User: A leucine sits on a helix amid the glutamates of a site on my target, a DUF433 domain-containing protein from Thermus. How does my nanobody meet it?

Target: MVLTERIPLVADEAGGLRVEGTRVYLEDLLDAYEGGLSPEEMVLAYPSLSLADVYAVLAWALRHPEEVAAYRERAKRAAQEAEERARVHFPKALLARLGRA

Starting nanobody: EVQLVESGGGLVQPGGSLRLSCAASGVTIDNYITGWFRQAPGKGREFVATHRTTDDGDRTNYADSVKGRFTISRDNAGNSVYLQMNSLRAEDTAVYYCLFLERNPYTGAPIRSYWGQGTQVTVSS

This is the structural model for those sequences.
């Protein structure tokens, strides 16, 4: 019998992957991990997370480096496009007041 | 140099109480999420309690196994964090570590953590 477990990542409308039941994104966990923080420390920083979900997500990421790299590139491109669209609709001075410059 | 020094551990009978202290130097406690973890022999470190900053409402959180028995508190002037442990049980036996977690005050992203050396708590009849 092969044991299986669902990875607790869900996509939003823009294709961003967040931890199920939270507003914490895969990028947030990856950044903290690359910064040397443990899953236990991540849960302190992001209290909506469960420790088991953090371990599951990181284990998946370590096994799928190519998918993670593709995801980070897509997320970076999507963030750049959203920023450019916002600048077209909102003048730069207004965006600076909103913390989006 | 940042140092966290735990104290207050010892041997206690079941049902007894202990108060752990963690004194910090080299940092100010104001800007840190603080907490306690414990590690029993042959097990990994287990979350016990956390106390967030004043700008985050001084919120506290506890592991289910200690709720109602343990209370975390802070003394910002004395740069210390405490764990009051009541109604102690044999399963509370562990080395207790304090933790200070630095966060970017503007983005909230975690930066780094500091750990103490640990203090032994033994609950035995």
């Amino acid at each position: 019998m092969v044991l299986t477990e669902r990875i607790p990542l869900v996509a939003d409308e823009a294709g961003g992957l967040r931890v199920e039941g939270t507003r914490v994104y895969l990028e947030d966990l990856l950044d903290a991990y690359e910064g040397g923080l443990s899953p236990e420390e991540m849960v302190l920083a992001y209290p909506s997370l469960s420790l088991a979900d953090v371990y599951a997500v990181l284990a998946w990421a370590l096994r799928h480096p190519e998918e993670v790299a593709a995801y980070r590139e897509r997320a970076k491109r999507a963030a750049q496009e959203a920023e450019e669209r916002a600048r077209v609709h909102f003048p730069k001075a207004l965006l600076a007041r909103l913390g989006r410059a | 140099e940042v140092q966290l020094v735990e104290s207050g551990g010892g041997l206690v009978q079941p049902g007894g109480s202990l108060r752990l202290s963690c004194a910090a130097s080299g940092v100010t406690i104001d800007n840190y999420i603080t907490g306690w973890f414990r590690q029993a022999p042959g097990k990994g470190r287990e979350f016990v309690a956390t106390h967030r900053t004043t700008d985050d409402g001084d919120r506290t959180n506890y592991a289910d196994s200690v709720k109602g028995r343990f209370t975390i508190s802070r003394d910002n002037a004395g740069n210390s964090v405490y764990l009051q442990m009541n109604s102690l049980r044999a399963e509370d036996t562990a080395v207790y570590y304090c933790l200070f977690l630095e966060r970017n005050p503007y983005t909230g992203a975690p930066i780094r953590s500091y750990w103490g050396q640990g203090t032994q708590v033994t609950v035995s009849s």

Reply: All structures and outcomes here are computed predictions, with no experimental check behind them. Numbering runs sequentially along each chain, without an antibody scheme. That leucine is target L44, surrounded by binder F37 and F47 from the framework, T50 from CDR2, and L99 and L101 from CDR3. Binder R52 hydrogen-bonds to its backbone, while binder S113 and W115 hydrogen-bond to target E41. This design is the template until a mutant outranks it and takes over that role.

User: What does P110→S do?

Reply: P110, in CDR3, rests against target L37, A45 and Y46. The mutant ranks far lower and cannot be placed reliably. Serine is probably too small and polar for this hydrophobic patch.

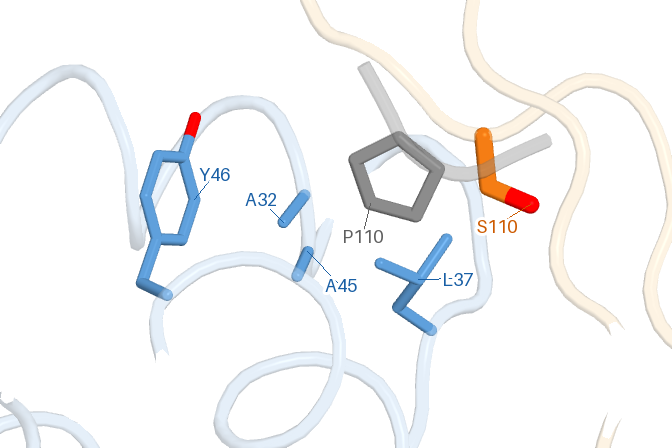
P110→S, with the old side chain gray, the new one orange, and target A32, L37, A45 and Y46 blue. Each close-up shows one of several predicted models, with close polar atoms joined by dashes; the description keeps to bonds found in a majority of the models.

User: And N104→D/P110→L?

Reply: This replaces the same proline, plus CDR3's N104, which has no lasting target contact. Predicted affinity is higher, and the mutant becomes the template. L110 covers the same patch, while D104 stays free. Binder I33 now touches target A45, and framework R45 forms a salt bridge with target E40, although binder R52 and L101 let go of target L44. Leucine plausibly suits the patch, but neither edit is tested alone.

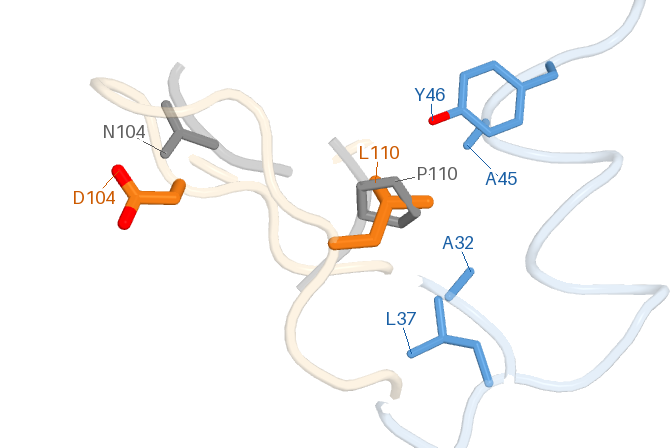
N104→D/P110→L with target A32, L37, A45 and Y46.

User: What about L101→F/L110→I?

Reply: Both leucines touch target L37 and A45, and L110 also reaches Y46. The modelled interaction gets much weaker, with no dependable binding arrangement. An aromatic ring or a branch nearer the backbone may disturb their shared packing.

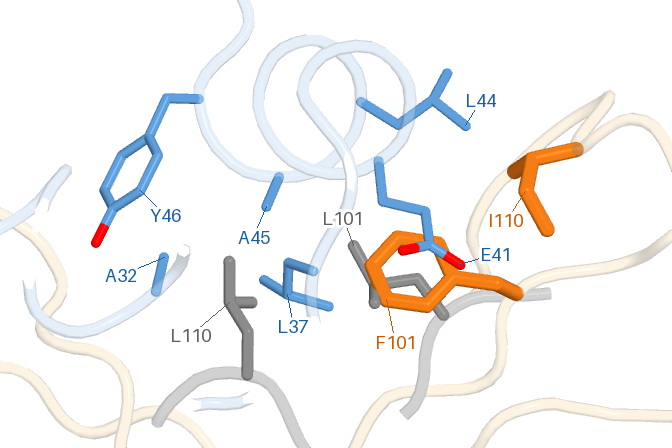
L101→F/L110→I beside target L37, L44, A45 and Y46.

User: How does L99→W/T107→L fare?

Reply: L99 lies against target E41 and L44, while T107, also in CDR3, makes no persistent contact. This mutant ranks lower. The nanobody sits differently, with W99 on target L37 and A45, which suggests that tryptophan is too bulky for the leucine's place.

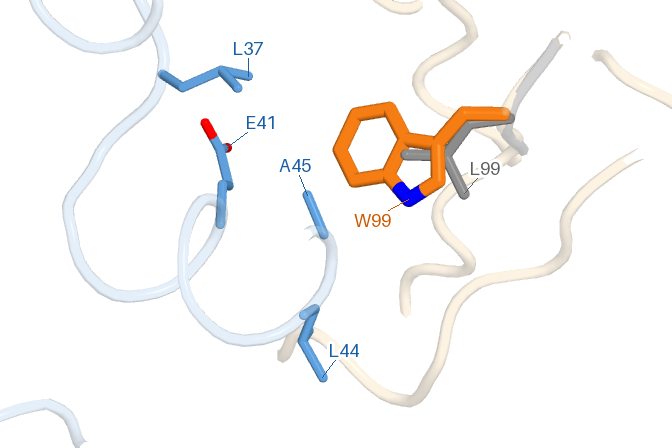
L99→W with target L37, E41, L44 and A45, the old binder overlaid on the new pose.

User: What happens with D55→S/S113→P?

Reply: D55 in CDR2 has no regular target partner, and S113 in CDR3 hydrogen-bonds to target E41. Predicted affinity is far lower. The binder shifts, bringing P113 onto target L44. Proline's rigid backbone may reshape the loop, though the other edit could contribute.

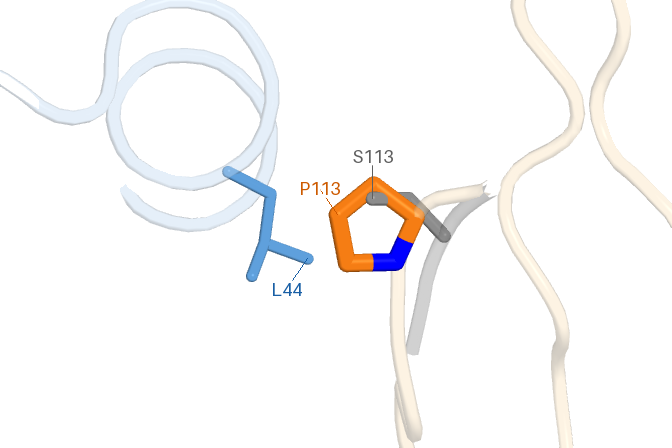
S113→P near target L44, with the old binder superimposed on the new pose.

User: And T34→N/R52→G?

Reply: T34 in CDR1 grazes target L44, and in this template R52 hydrogen-bonds to the backbone of target A45. The modelled interaction gets weaker. N34 still only brushes L44, and G52 loses touch with the target. The salt bridge to target E40 also goes, as does binder L99's contact with E41. Removing arginine's hydrogen bond may loosen the interface, but the two effects cannot be separated.

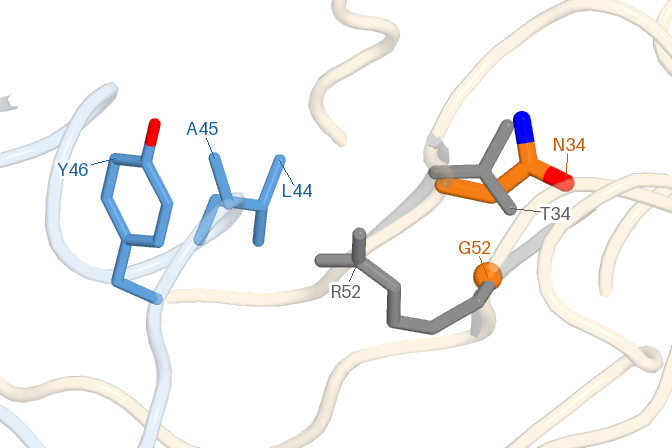
T34→N/R52→G with target L44, A45 and Y46.

User: What does I33→D/L99→T give?

Reply: I33 in CDR1 leans on target L44 and A45, and L99 on E41 and L44. The mutant ranks far lower, and its placement is uncertain. Both edits take hydrophobic surface away from L44, and aspartate brings negative charge toward an acidic site, so either could be responsible.

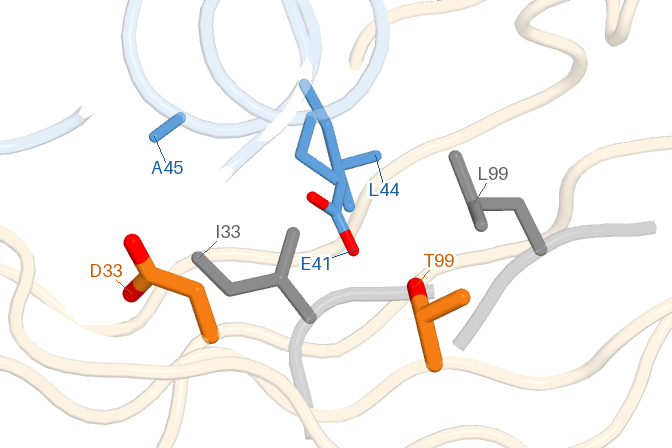
I33→D/L99→T beside target E41, L44 and A45.

User: How about L101→H?

Reply: L101 contacts target L37 and A45. With histidine, predicted affinity is much lower, and no trustworthy complex emerges. A rigid, polar ring probably fits poorly against these aliphatic side chains.

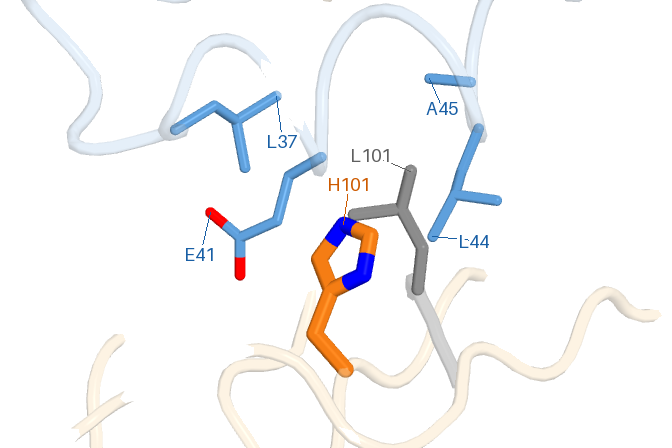
L101→H with target L37, E41, L44 and A45.

User: And L101→F/T107→F?

Reply: Again L101 starts on target L37 and A45, while T107 has no stable contact. The mutant ranks far lower and finds no reliable position. Both mutants containing F101 now fare like the histidine one, hinting that rings do not fit here, though each carries a second edit.

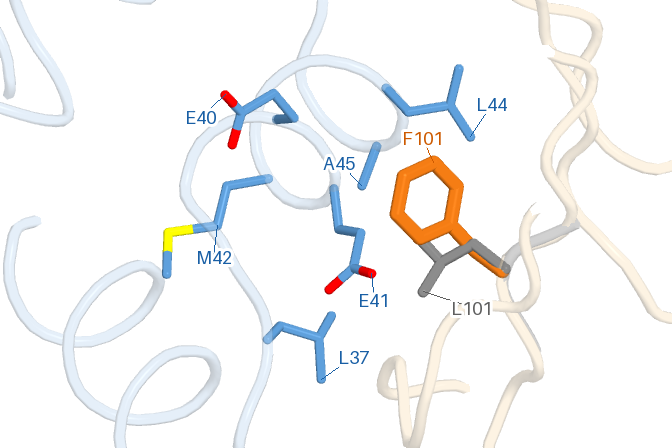
L101→F laid onto the earlier design's pose, near target L37, E41, L44 and A45.

User: What does T34→F do?

Reply: T34 only skims target L44. The modelled interaction gets far weaker, leaving the binding geometry unresolved. So faint a contact does not explain this; the large ring may disturb the nanobody's own packing around CDR1.

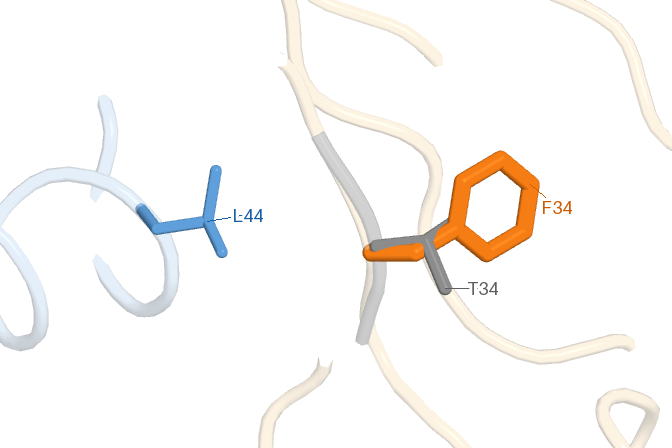
T34→F beside target L44.

User: What about S113→T?

Reply: S113 both touches and hydrogen-bonds to target E41. Predicted affinity is lower. T113 keeps the contact without the bond. Binder L99 loses target E41 and binder W115 loses E40, although L101 regains target L44. The missing bond could matter, or threonine's extra methyl could be crowding its neighbours.

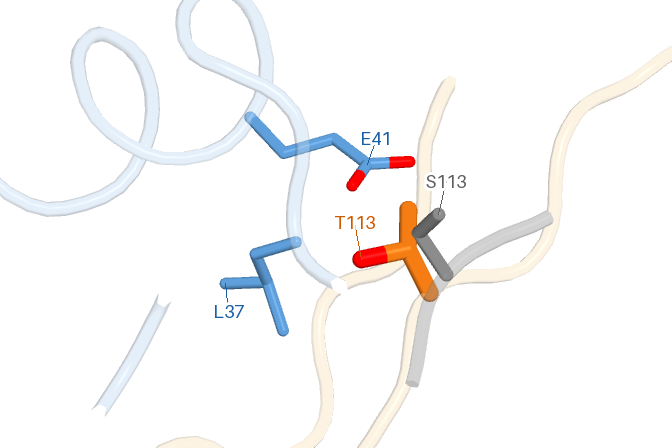
S113→T with target L37 and E41.

User: And L101→V?

Reply: The leucine sits on target L37 and A45. This mutant ranks higher and becomes the template. V101 lies against target E41 and L44 instead, and binder F37 gains a contact with target V43. A shorter hydrophobic side chain seems to let the helix settle closer, consistent with the poor showing of rings here.

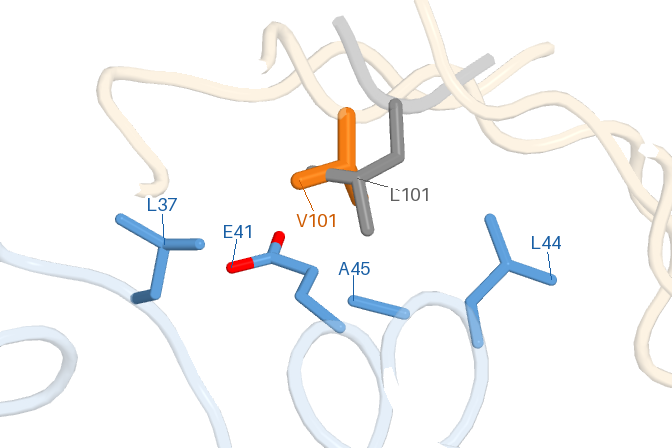
L101→V among target L37, E41, L44 and A45.

User: How does L99→N fare?

Reply: L99 spans target E41 and L44. The modelled interaction gets much weaker. N99 retains only L44, binder F37 leaves target V43, and binder R45 loses its salt bridge to E40. Asparagine is close to leucine in size, so its polarity is the likely problem.

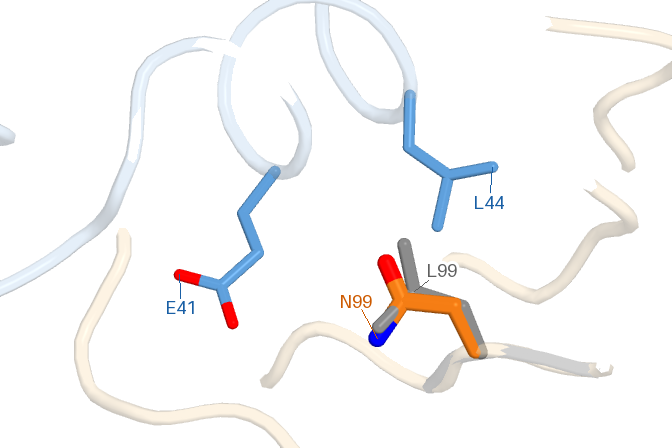
L99→N with target E41 and L44, the old binder laid over the new pose.

User: What happens with S113→A?

Reply: S113 still hydrogen-bonds to target E41. Predicted affinity is higher, so this edit joins the template. A113 rests against E41 with no hydroxyl to offer. The bond is apparently dispensable, which makes bulk the likelier explanation for threonine's result.

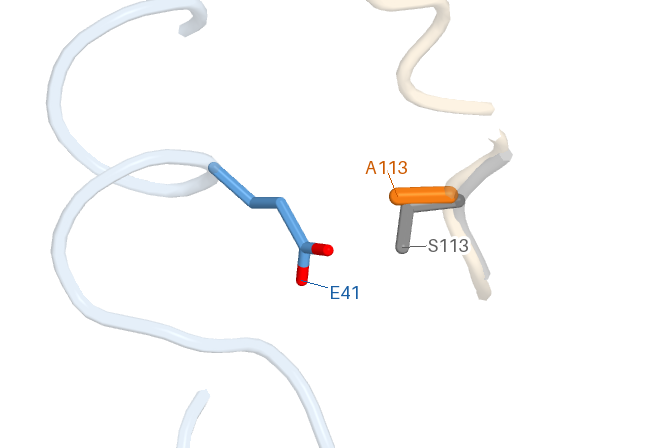
S113→A beside target E41.

User: And T28→D/N31→D?

Reply: Neither CDR1 residue keeps contact with the target. The mutant ranks about the same, and the template stays. The aspartates find no partners either, and are probably too far from the target's glutamates to be repelled.

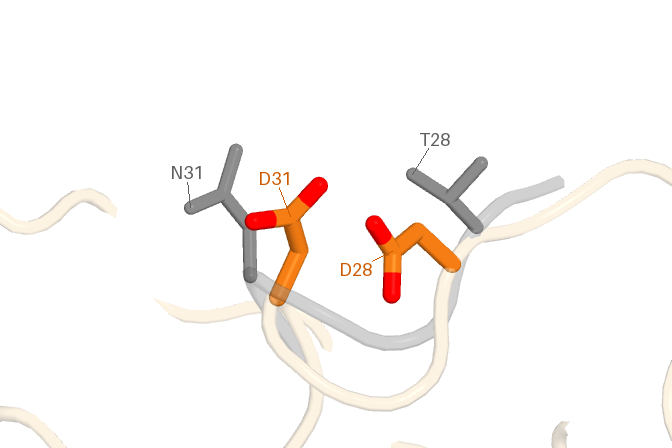
T28→D/N31→D, with no target residue near enough to draw.

User: What about N31→D/T50→N?

Reply: N31 is off the interface, whereas T50 touches target L44 and P47 and hydrogen-bonds to the L44 backbone. Predicted affinity is essentially unchanged, and the edits are not kept. D31 stays free, while N50 gives up P47 but preserves both interactions with L44, which may be what counts here.

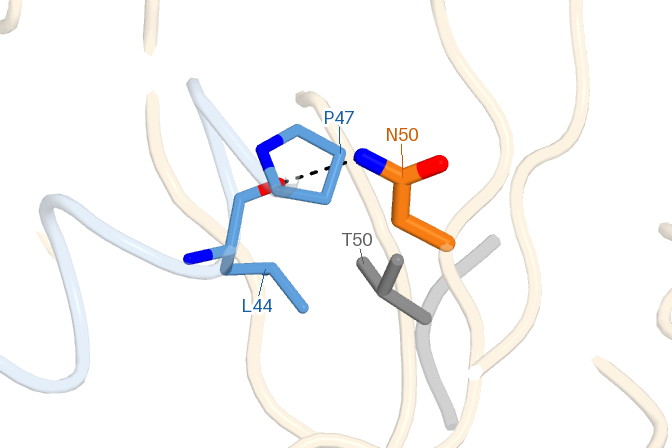
T50→N with target L44 and P47.

User: And T28→D alone?

Reply: T28 has no consistent target partner. The modelled interaction holds about level, so the template is unchanged. D28 likewise makes no lasting contact and presumably faces solvent.

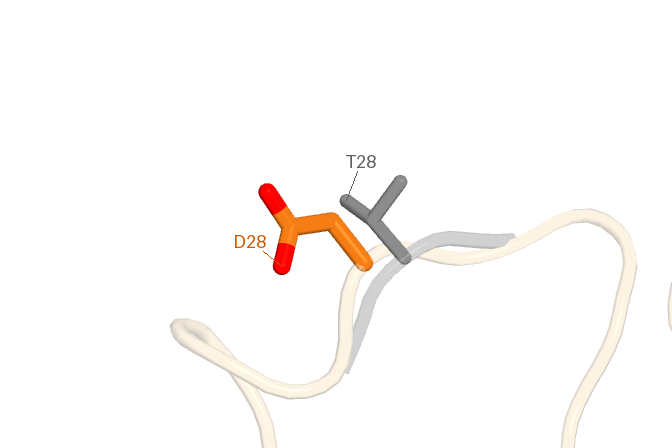
T28→D, with no target residue within drawing range.

User: What does I33→Y/G35→D do?

Reply: I33 covers target L44 and A45, and G35, also in CDR1, just brushes L44. The mutant ranks far lower. The nanobody adopts another orientation, with Y33 disengaged and D35 close to the negatively charged target E41. Charge repulsion and lost hydrophobic packing are both plausible causes.

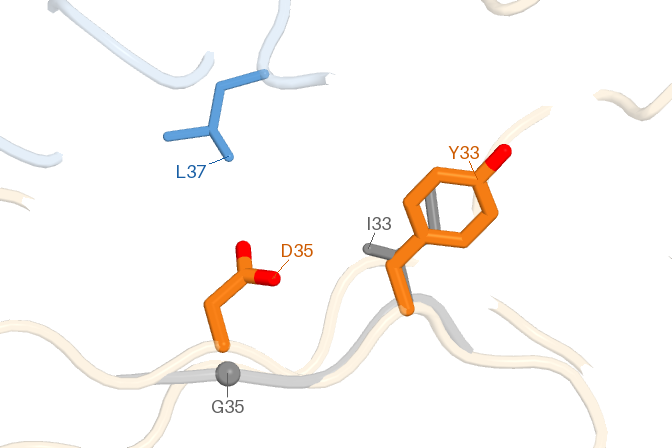
I33→Y/G35→D near target L37, with the old binder overlaid on the new pose.

User: Which design is best overall, and what does this target want?

Reply: The best carries L101→V/N104→D/P110→L/S113→A. It ranks far higher than the start, and its interface is predicted with confidence.

Final nanobody: EVQLVESGGGLVQPGGSLRLSCAASGVTIDNYITGWFRQAPGKGREFVATHRTTDDGDRTNYADSVKGRFTISRDNAGNSVYLQMNSLRAEDTAVYYCLFVERDPYTGALIRAYWGQGTQVTVSS

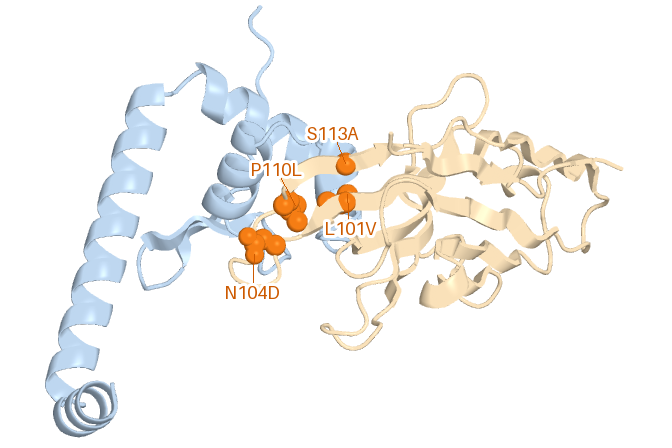
The whole final complex, with the target pale blue, the binder pale orange and side chains that differ from the start as orange spheres.

The predictions favor a hydrophobic cradle around target L44, built from binder I33, F37, F47, L99 and V101. Leucine is the best residue tried at 99, and compact valine at 101. Binder L110 extends the nonpolar surface over target L37, A45 and Y46, while a small alanine suits position 113 against target E41.

Polar contacts surround this core. Binder R45 pairs with target E40, W115 hydrogen-bonds to target E41, and T50 and R52 hold the target backbone at L44 and A45. Asparagine appears acceptable at binder position 50, as does aspartate at 28 and 31.

The predictions disfavor rings at binder position 101, phenylalanine at 34, polar replacements at 99 or 110, and extra bulk at 113. Less certainly, since the evidence comes from paired edits, they also argue against tryptophan at 99, removing R52, and placing acidic side chains at 33 or 35, near the target's glutamates.